Researcher: The target is a DUF1048 domain-containing protein from Actinomycetes: MFVTDMIEQKKHFKRYKARKEQLPKPYRKVMDAVERYFWNFASAKGDSVLRLLDDTLDLMEQAAADSTAIRDIVGDDPVEFAEELMRNYPETLWIDKERERLTKTINGIAGDHDDRGPAAR

The starting binder is an antibody Fv, each chain numbered sequentially: VH: QVQLQQSGAEVKKPGESLKISCEASGYDFGLNYIGWVRQMPGKGLEWMGIILPIISRARYSPPFQGQVTITADRSITTAYLEWSSLKASDTAMYYCAREPFPGRIPGADPWGQGTLVTVSS VL: DIQMTQSPDSLAVSLGERATINCESSQTVLSSSSQRNRLAWYQQKPGQPPKLLISWASTRASGVPDRFSGSGSGTSFTLTISSLQAEDVAVYYCQQGLQRPLTFGQGTRLEIK

Predicted complex (target, then binder):
């Protein structure tokens, strides 16, 4: 498997961190908070989270360059801001996947219980 | 001062490709969503999909997934809607509109003037 | 997807009278974190693109006359024109802004009686 993929992901994350440290402090703090939120909800695939992080960092860098006020970036609802960014990477929406997994599991159990035909049993 | 200027009306035949444009001015193009809305003759408004230009990832309403492609070019502040093979049922008025991030004021503003696409069978 | 249903499909109202347009969503459009309803109203005059009238269910957009007002919460919303003017002849749309796709109501055509 994929030692070269692991090495590239580590190099990528190091580059991301170096870029993030160049943000002006207010924007860097927002990026840190949003990144922490992403890690709690984004499951499984580190590569998908790295793309989400890169794109969010691009947004913060552009906003900082334009001197966009933080409130004008995140609006009145920081949770919705973070979740909207995550929705651009639907493969990272862990809670929806867990909801769907629960539904499928229960439907499978109910189907197994009811898979006997009424006439044959 | 904030404006969305769409490309002109199109008359096409079934099977032809088409790419229509929406040029933005007077605001930060990269940091604001652009959405596309279809209005079939005599019908209501249908939300087709959205793109955030700095992320450059489009999201689609299910009926439009795989039917159209939404792209953006930040260097000329222009979003695009593209068909690889038009159908007569694609005959409609197409609007672009600037959509807010979640957590900002809901509602699209401004709208482009519309591009009429006529696909004659 | 959140379905938006408007009523009536069309109505005719005399100049200077009150017009009322209703919009119902299949589920709440209330944002849990902001505690505000993510609902917008648009006016579309013949041959023109839609124009934003109301955001947050009740907040008039810039330049919108005072005769336009929005109200409601949860799943039921109302656009009211308190004294109809000739220039208000249009189709009116509600739109939910809570989850994508940002679905529209089917529209309500308003005419002078």
């Amino acid at each position: 498997m994929f030692v070269t993929d692991m090495i590239e992901q580590k190099k990528h994350f190091k580059r991301y961190k170096a870029r993030k440290e160049q943000l002006p402090k207010p924007y860097r703090k927002v990026m840190d908070a949003v990144e922490r939120y992403f890690w709690n909800f984004a499951s499984a695939k580190g590569d998908s989270v790295l793309r989400l992080l890169d794109d969010t960092l691009d947004l913060m860098e552009q906003a900082a360059a334009d001197s966009t006020a933080i409130r004008d970036i995140v609006g009145d609802d920081p949770v919705e801001f973070a979740e909207e960014l995550m929705r651009n990477y639907p493969e990272t929406l862990w809670i929806d996947k867990e909801r769907e997994r629960l539904t499928k599991t229960i439907n499978g159990i109910a189907g197994d219980h009811d898979d006997r035909g009424p006439a044959a049993r | 001062q904030v404006q969305l200027q769409q490309s002109g009306a199109e008359v096409k035949k079934p099977g032809e490709s088409l790419k229509i444009s929406c040029e933005a001015s007077g605001y930060d193009f990269g940091l604001n969503y652009i959405g596309w809305v279809r209005q079939m003759p005599g019908k209501g408004l249908e939300w087709m999909g959205i793109i955030l230009p700095i992320i450059s990832r489009a999201r689609y309403s299910p009926p439009f997934q795989g039917q159209v492609t939404i792209t953006a070019d930040r260097s000329i502040t222009t979003a695009y809607l593209e068909w690889s093979s038009l159908k007569a049922s694609d005959t409609a008025m197409y609007y672009c509109a600037r959509e807010p991030f979640p957590g900002r004021i809901p509602g699209a503003d401004p709208w482009g003037q519309g591009t009429l696409v006529t696909v004659s069978s | 997807d959140i379905q938006m249903t408007q009523s009536p499909d069309s109505l005719a109202v005399s100049l200077g009278e009150r017009a009322t347009i209703n919009c119902e969503s299949s589920q709440t459009v209330l944002s849990s974190s902001s505690q505000r309803n993510r609902l917008a109203w648009y006016q579309q005059k013949p041959g023109q693109p839609p124009k934003l009238l109301i955001s947050w269910a009740s907040t008039r957009a810039s330049g919108v006359p005072d005769r336009f007002s929005g109200s409601g919460s949860g799943t039921s919303f109302t656009l009211t024109i308190s004294s109809l003017q000739a220039e208000d002849v249009a189709v009116y749309y509600c739109q939910q802004g809570l989850q994508r796709p940002l679905t529209f109501g089917q529209g309500t055509r308003l005419e002078i009686k």

Where does it sit?

Modeller: On a mostly helical, acidic surface. The heavy-chain loops cover target L59, Q62 and E84, while light-chain CDR-L1 meets target D77. All structures and binding effects here are computed, not measured.

Researcher: Heavy-chain D28 sits near the like charge of target D66, Y33 hydrogen-bonds to target E84, and G103 pairs backbones with target D76. Would heavy-chain D28G, Y33F and G103R together be an upgrade?

Modeller: No, a predicted downgrade, with no reliable pose. Losing the tyrosine hydroxyl or crowding the glycine site could be responsible, but this mutant cannot separate the causes.

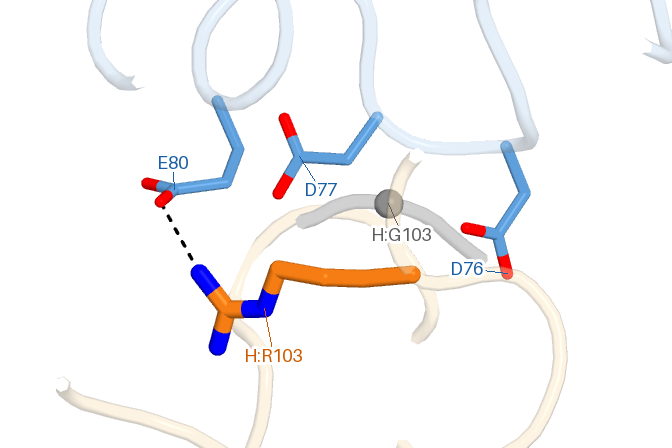
Heavy-chain G103R with target D76, D77 and E80; close-ups show old side chains gray, new ones orange and target residues blue. In every panel, a dashed line is a polar contact in that particular model; some don't hold up in repeat predictions, and the text doesn't count them.

Researcher: Heavy-chain G107, in CDR-H3, has no lasting target contact. Does G107T help or harm?

Modeller: It helps predicted binding and becomes the incumbent. The threonine makes no lasting contact either, but light-chain R36 and R38 gain salt bridges to target D76 and D77, respectively. Perhaps it restricts the loop and shifts how the antibody sits.

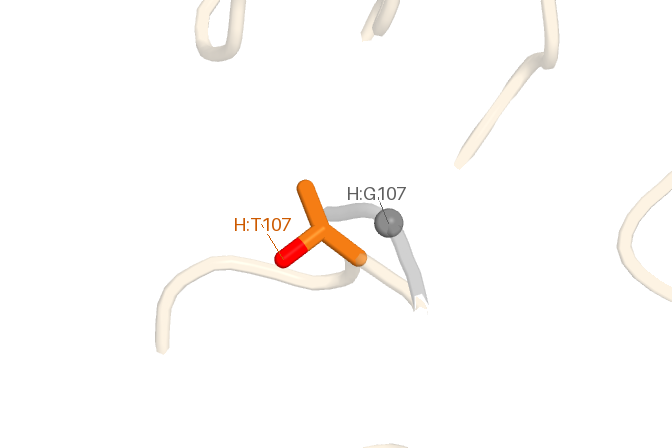
Heavy-chain G107T, with no target residue near enough to draw.

Researcher: Heavy-chain Y33 now hydrogen-bonds to target E84 and N88, and I55 rests against target D55, N88 and Y89. Could heavy-chain Y33L with I55E tighten the hold?

Modeller: No, the predicted hold is far looser, and the pose becomes uncertain. Leucine cannot make those hydrogen bonds, and glutamate may repel target D55. Either could matter.

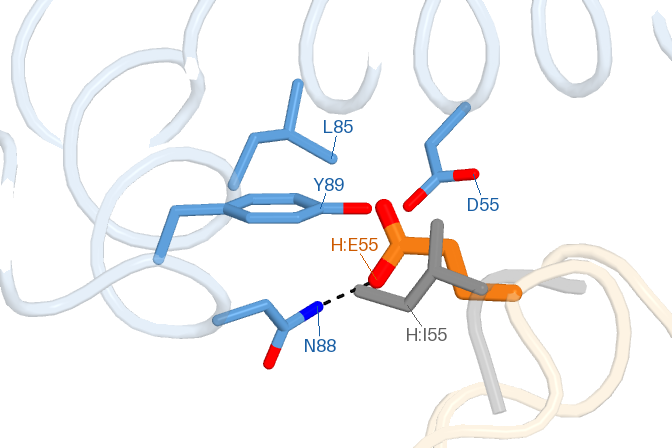
Heavy-chain I55E with target D55, L85, N88 and Y89.

Researcher: Light-chain S31 and S33 both hydrogen-bond to target D77. Is light-chain S31R with S33T favourable?

Modeller: Neutral in the predictions, so the incumbent stays. R31 forms salt bridges with target D77, E80 and E83, while T33 keeps its bond and touches target V79. The gains may be offset because R31 nears target R87 and heavy-chain Y33 loses target N88.

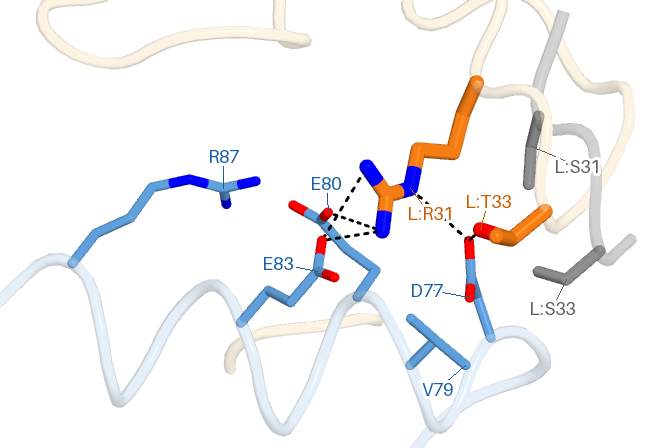
Light-chain S31R and S33T with target D77, V79, E80, E83 and R87.

Researcher: Light-chain S33 bonds to target D77, and R100 in CDR-L3 forms a salt bridge with target E84. Does light-chain S33T with R100Y weaken binding?

Modeller: Yes, greatly, by prediction, and no dependable pose emerges. The previous mutant tolerated T33, so losing the positive charge beside target E84 is the likelier cause.

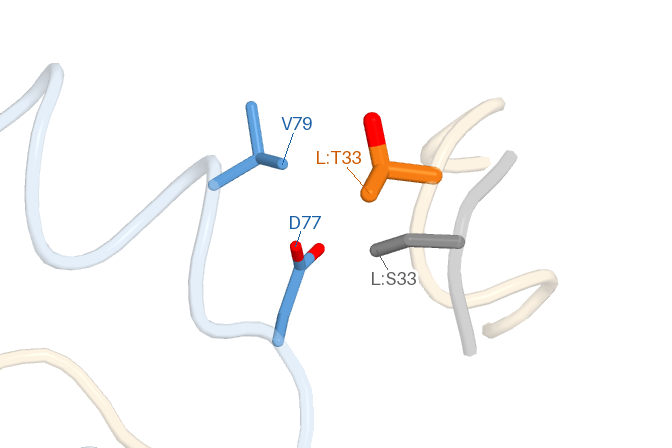
Light-chain S33T, laid onto the incumbent's pose, with target D77 and V79.

Researcher: Suppose light-chain S31R alone replaces the serine bonded to target D77. Is that an upgrade?

Modeller: No, more of a wash, as modelled. The arginine pairs with target D77 and E80, but exposed salt bridges may barely repay the cost of displacing water.

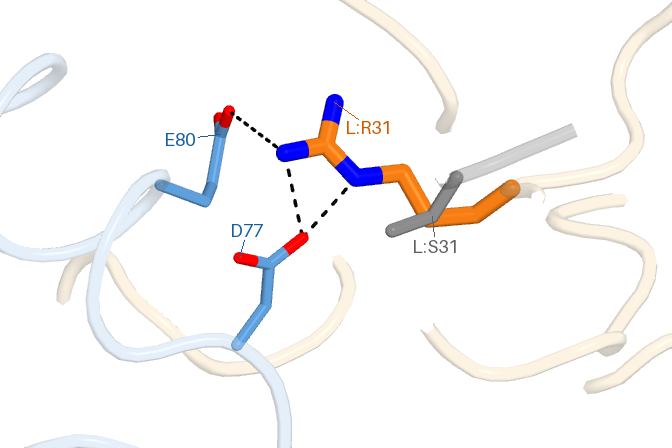
Light-chain S31R with target D77 and E80.

Researcher: And light-chain S33T alone, at the other serine bonded to target D77: help or harm?

Modeller: Neither, really, in the predictions. Threonine keeps the hydroxyl and the bond, which probably explains the tie, though heavy-chain R59 slips off target N88.

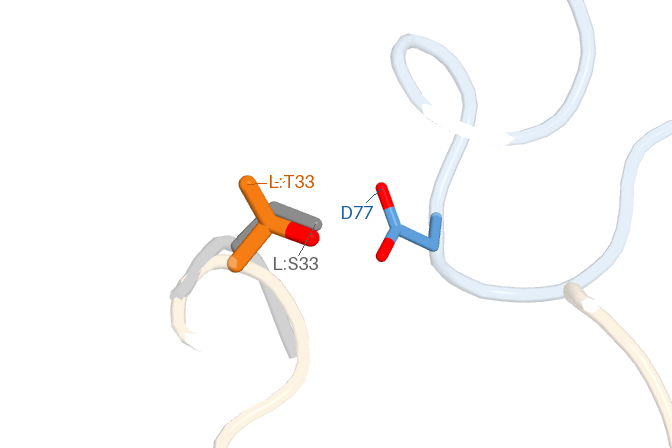
Light-chain S33T with target D77.

Researcher: Heavy-chain D28, in CDR-H1, still faces target D66. Could D28S give a tighter hold?

Modeller: No, the computed hold stays similar, and the incumbent stands. Serine replaces repulsion with a hydrogen bond to target D66. Losses elsewhere may cancel that: heavy-chain Y33 and R59 lose contacts with target N88, and light-chain R38 loses its bridge to target D77.

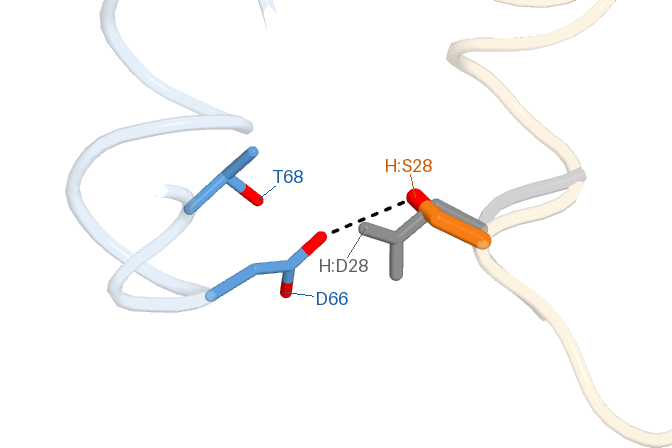
Heavy-chain D28S with target D66 and T68.

Researcher: Besides heavy-chain D28 near target D66, light-chain S34 and L98 just graze target D76 and E80, respectively. Is heavy-chain D28Y with light-chain S34A and L98I favourable?

Modeller: No, predicted to be very unfavourable, without a trustworthy pose. Tyrosine may be too bulky there, but none of the mutations is isolated.

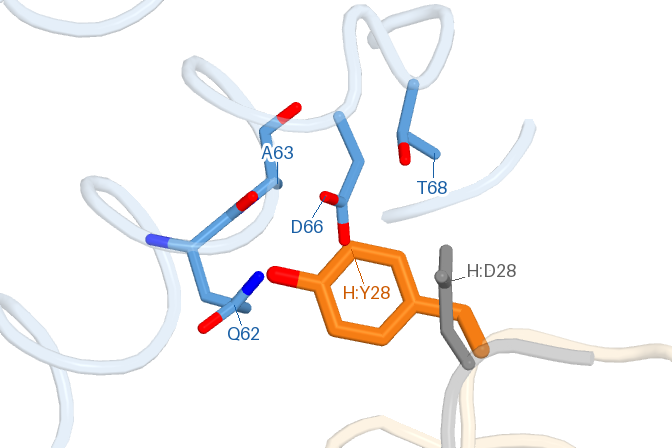
Heavy-chain D28Y, laid onto the incumbent's pose, with target Q62, A63, D66 and T68.

Researcher: Heavy-chain I54, in CDR-H2, lies against target D58, L59 and Q62. Does I54P weaken binding?

Modeller: Yes, it is predicted to. Proline makes no persistent contact, and heavy-chain L31 and Y33 lose target Q62 and N88, respectively. Its ring probably lacks isoleucine's reach and may distort the loop.

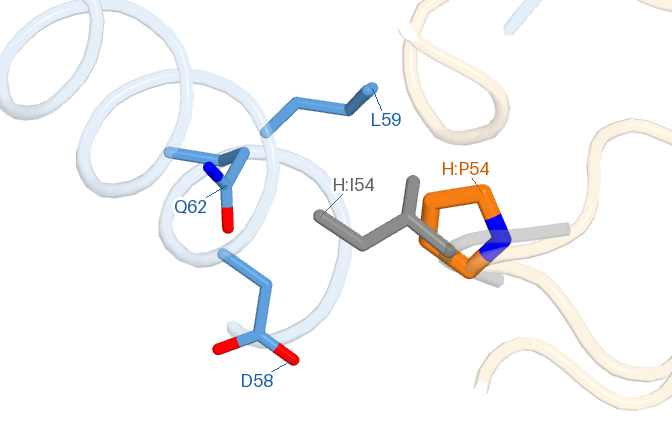
Heavy-chain I54P with target D58, L59 and Q62.

Researcher: Heavy-chain P106 has no stable target contact, and light-chain S31 bonds to target D77. Would heavy-chain P106G with light-chain S31R be an upgrade?

Modeller: Yes, a predicted upgrade, and the new incumbent. R31 bridges to target D77, E80 and E83. G106 makes no stable contact, but heavy-chain I105 now meets target E84, while heavy-chain R59 and P102 lose contacts there. S31R alone was neutral, so the glycine seems to matter, by itself or with the arginine, perhaps by letting CDR-H3 resettle.

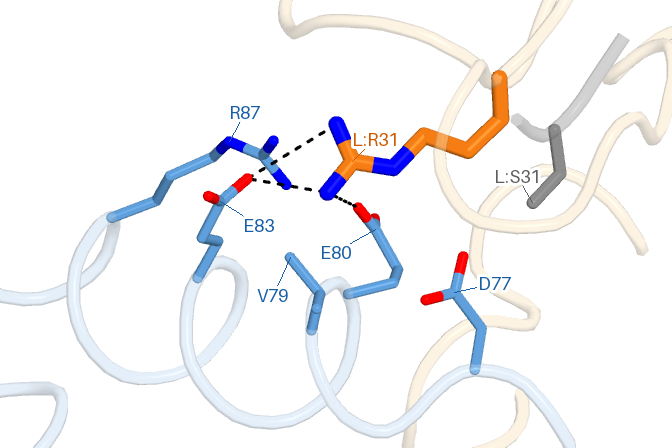
Light-chain S31R with target D77, V79, E80, E83 and R87.

Researcher: Heavy-chain D28 remains near target D66, P100 has no regular contact, and I105 leans on target E84. Do heavy-chain D28S, P100G and I105R together help or harm?

Modeller: They help, by prediction, and this mutant becomes the incumbent. S28 hydrogen-bonds to target D66, and G100 still has no regular contact. R105 adds a salt bridge to target E84, despite nearby target R87, and heavy-chain R59 regains its own. Better charge matching and a freer loop are plausible reasons, but no single mutation can take the credit.

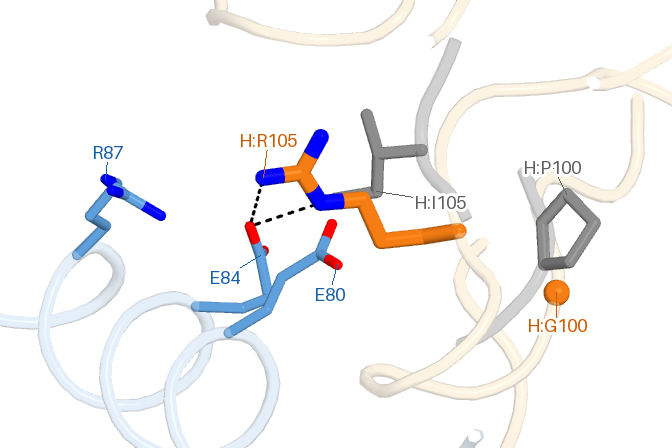
Heavy-chain I105R and P100G with target E80, E84 and R87.

Researcher: Heavy-chain Y33 bonds to target E84 and N88, I55 touches target D55 and Y89, and F101 covers target T68, D72 and I73. Could heavy-chain Y33K, I55N and F101A tighten the hold?

Modeller: No, a far looser hold is predicted. K33 touches target E84 without the hydrogen bonds or a salt bridge, N55 keeps only target D55, and A101 only target I73. The combined loss of bonding and packing probably explains it.

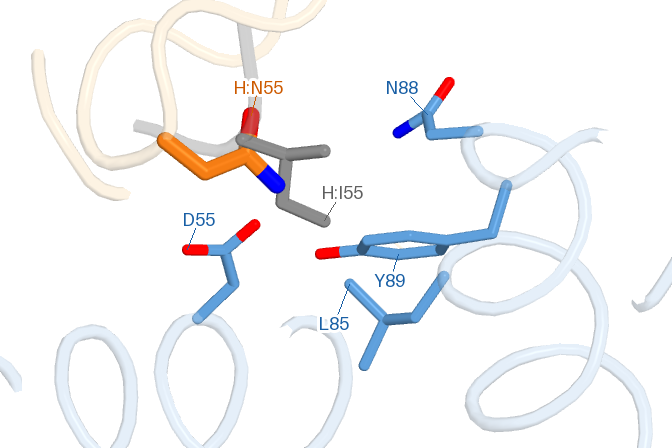
Heavy-chain I55N with target D55, L85, N88 and Y89.

Researcher: Heavy-chain P102 nestles against target F81 and L85. Is P102L favourable?

Modeller: No, unfavourable as modelled. Leucine keeps target F81 but loses L85, heavy-chain F101 leaves target T68, and heavy-chain G103 loses its backbone bond to target I73. Proline probably shapes the loop for those contacts.

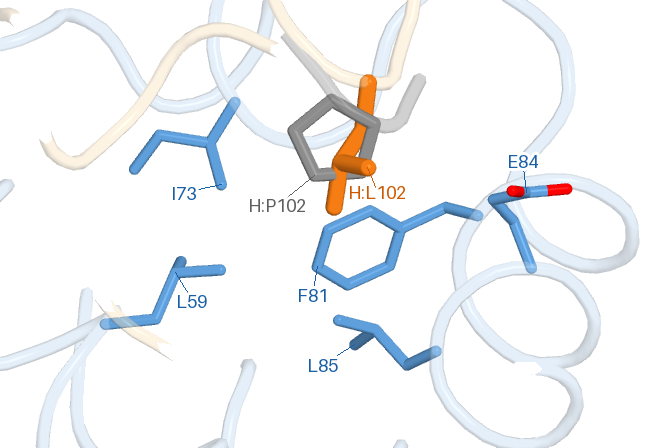
Heavy-chain P102L with target L59, I73, F81, E84 and L85.

Researcher: Which design comes out best?

Modeller: The one carrying heavy-chain D28S, P100G, I105R, P106G and G107T with light-chain S31R. Its predicted binding is far better than the start's, with moderate confidence in the interface: VH: QVQLQQSGAEVKKPGESLKISCEASGYSFGLNYIGWVRQMPGKGLEWMGIILPIISRARYSPPFQGQVTITADRSITTAYLEWSSLKASDTAMYYCAREGFPGRRGTADPWGQGTLVTVSS VL: DIQMTQSPDSLAVSLGERATINCESSQTVLRSSSQRNRLAWYQQKPGQPPKLLISWASTRASGVPDRFSGSGSGTSFTLTISSLQAEDVAVYYCQQGLQRPLTFGQGTRLEIK

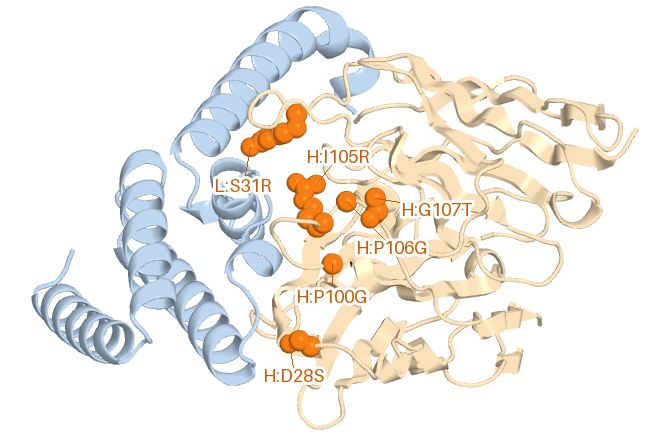
The final complex, target pale blue and binder pale orange, with side chains that differ from the start as orange spheres.

Researcher: What does this target want from a binder?

Modeller: The predictions favour positive and hydrogen-bonding side chains around its acids. Target E84 takes heavy-chain Y33, R59 and R105 plus light-chain R100. Target D76, D77, E80 and E83 take the CDR-L1 arginines, with a small hydroxyl at light-chain 33. Heavy-chain S28 suits target D66, though extra polar contacts alone brought no clear gain.

They also favour nonpolar packing: heavy-chain L31 and I54 on target L59, I55 on target Y89, F101 on target I73, and P102 on target F81 and L85. CDR-H3 shape seems important, since every improvement altered a residue there that lacks steady contact.

Avoid proline at heavy-chain 54 and leucine at heavy-chain 102. Be wary of replacing heavy-chain Y33, I55 or F101, or light-chain R100, although that evidence comes only from combined mutations.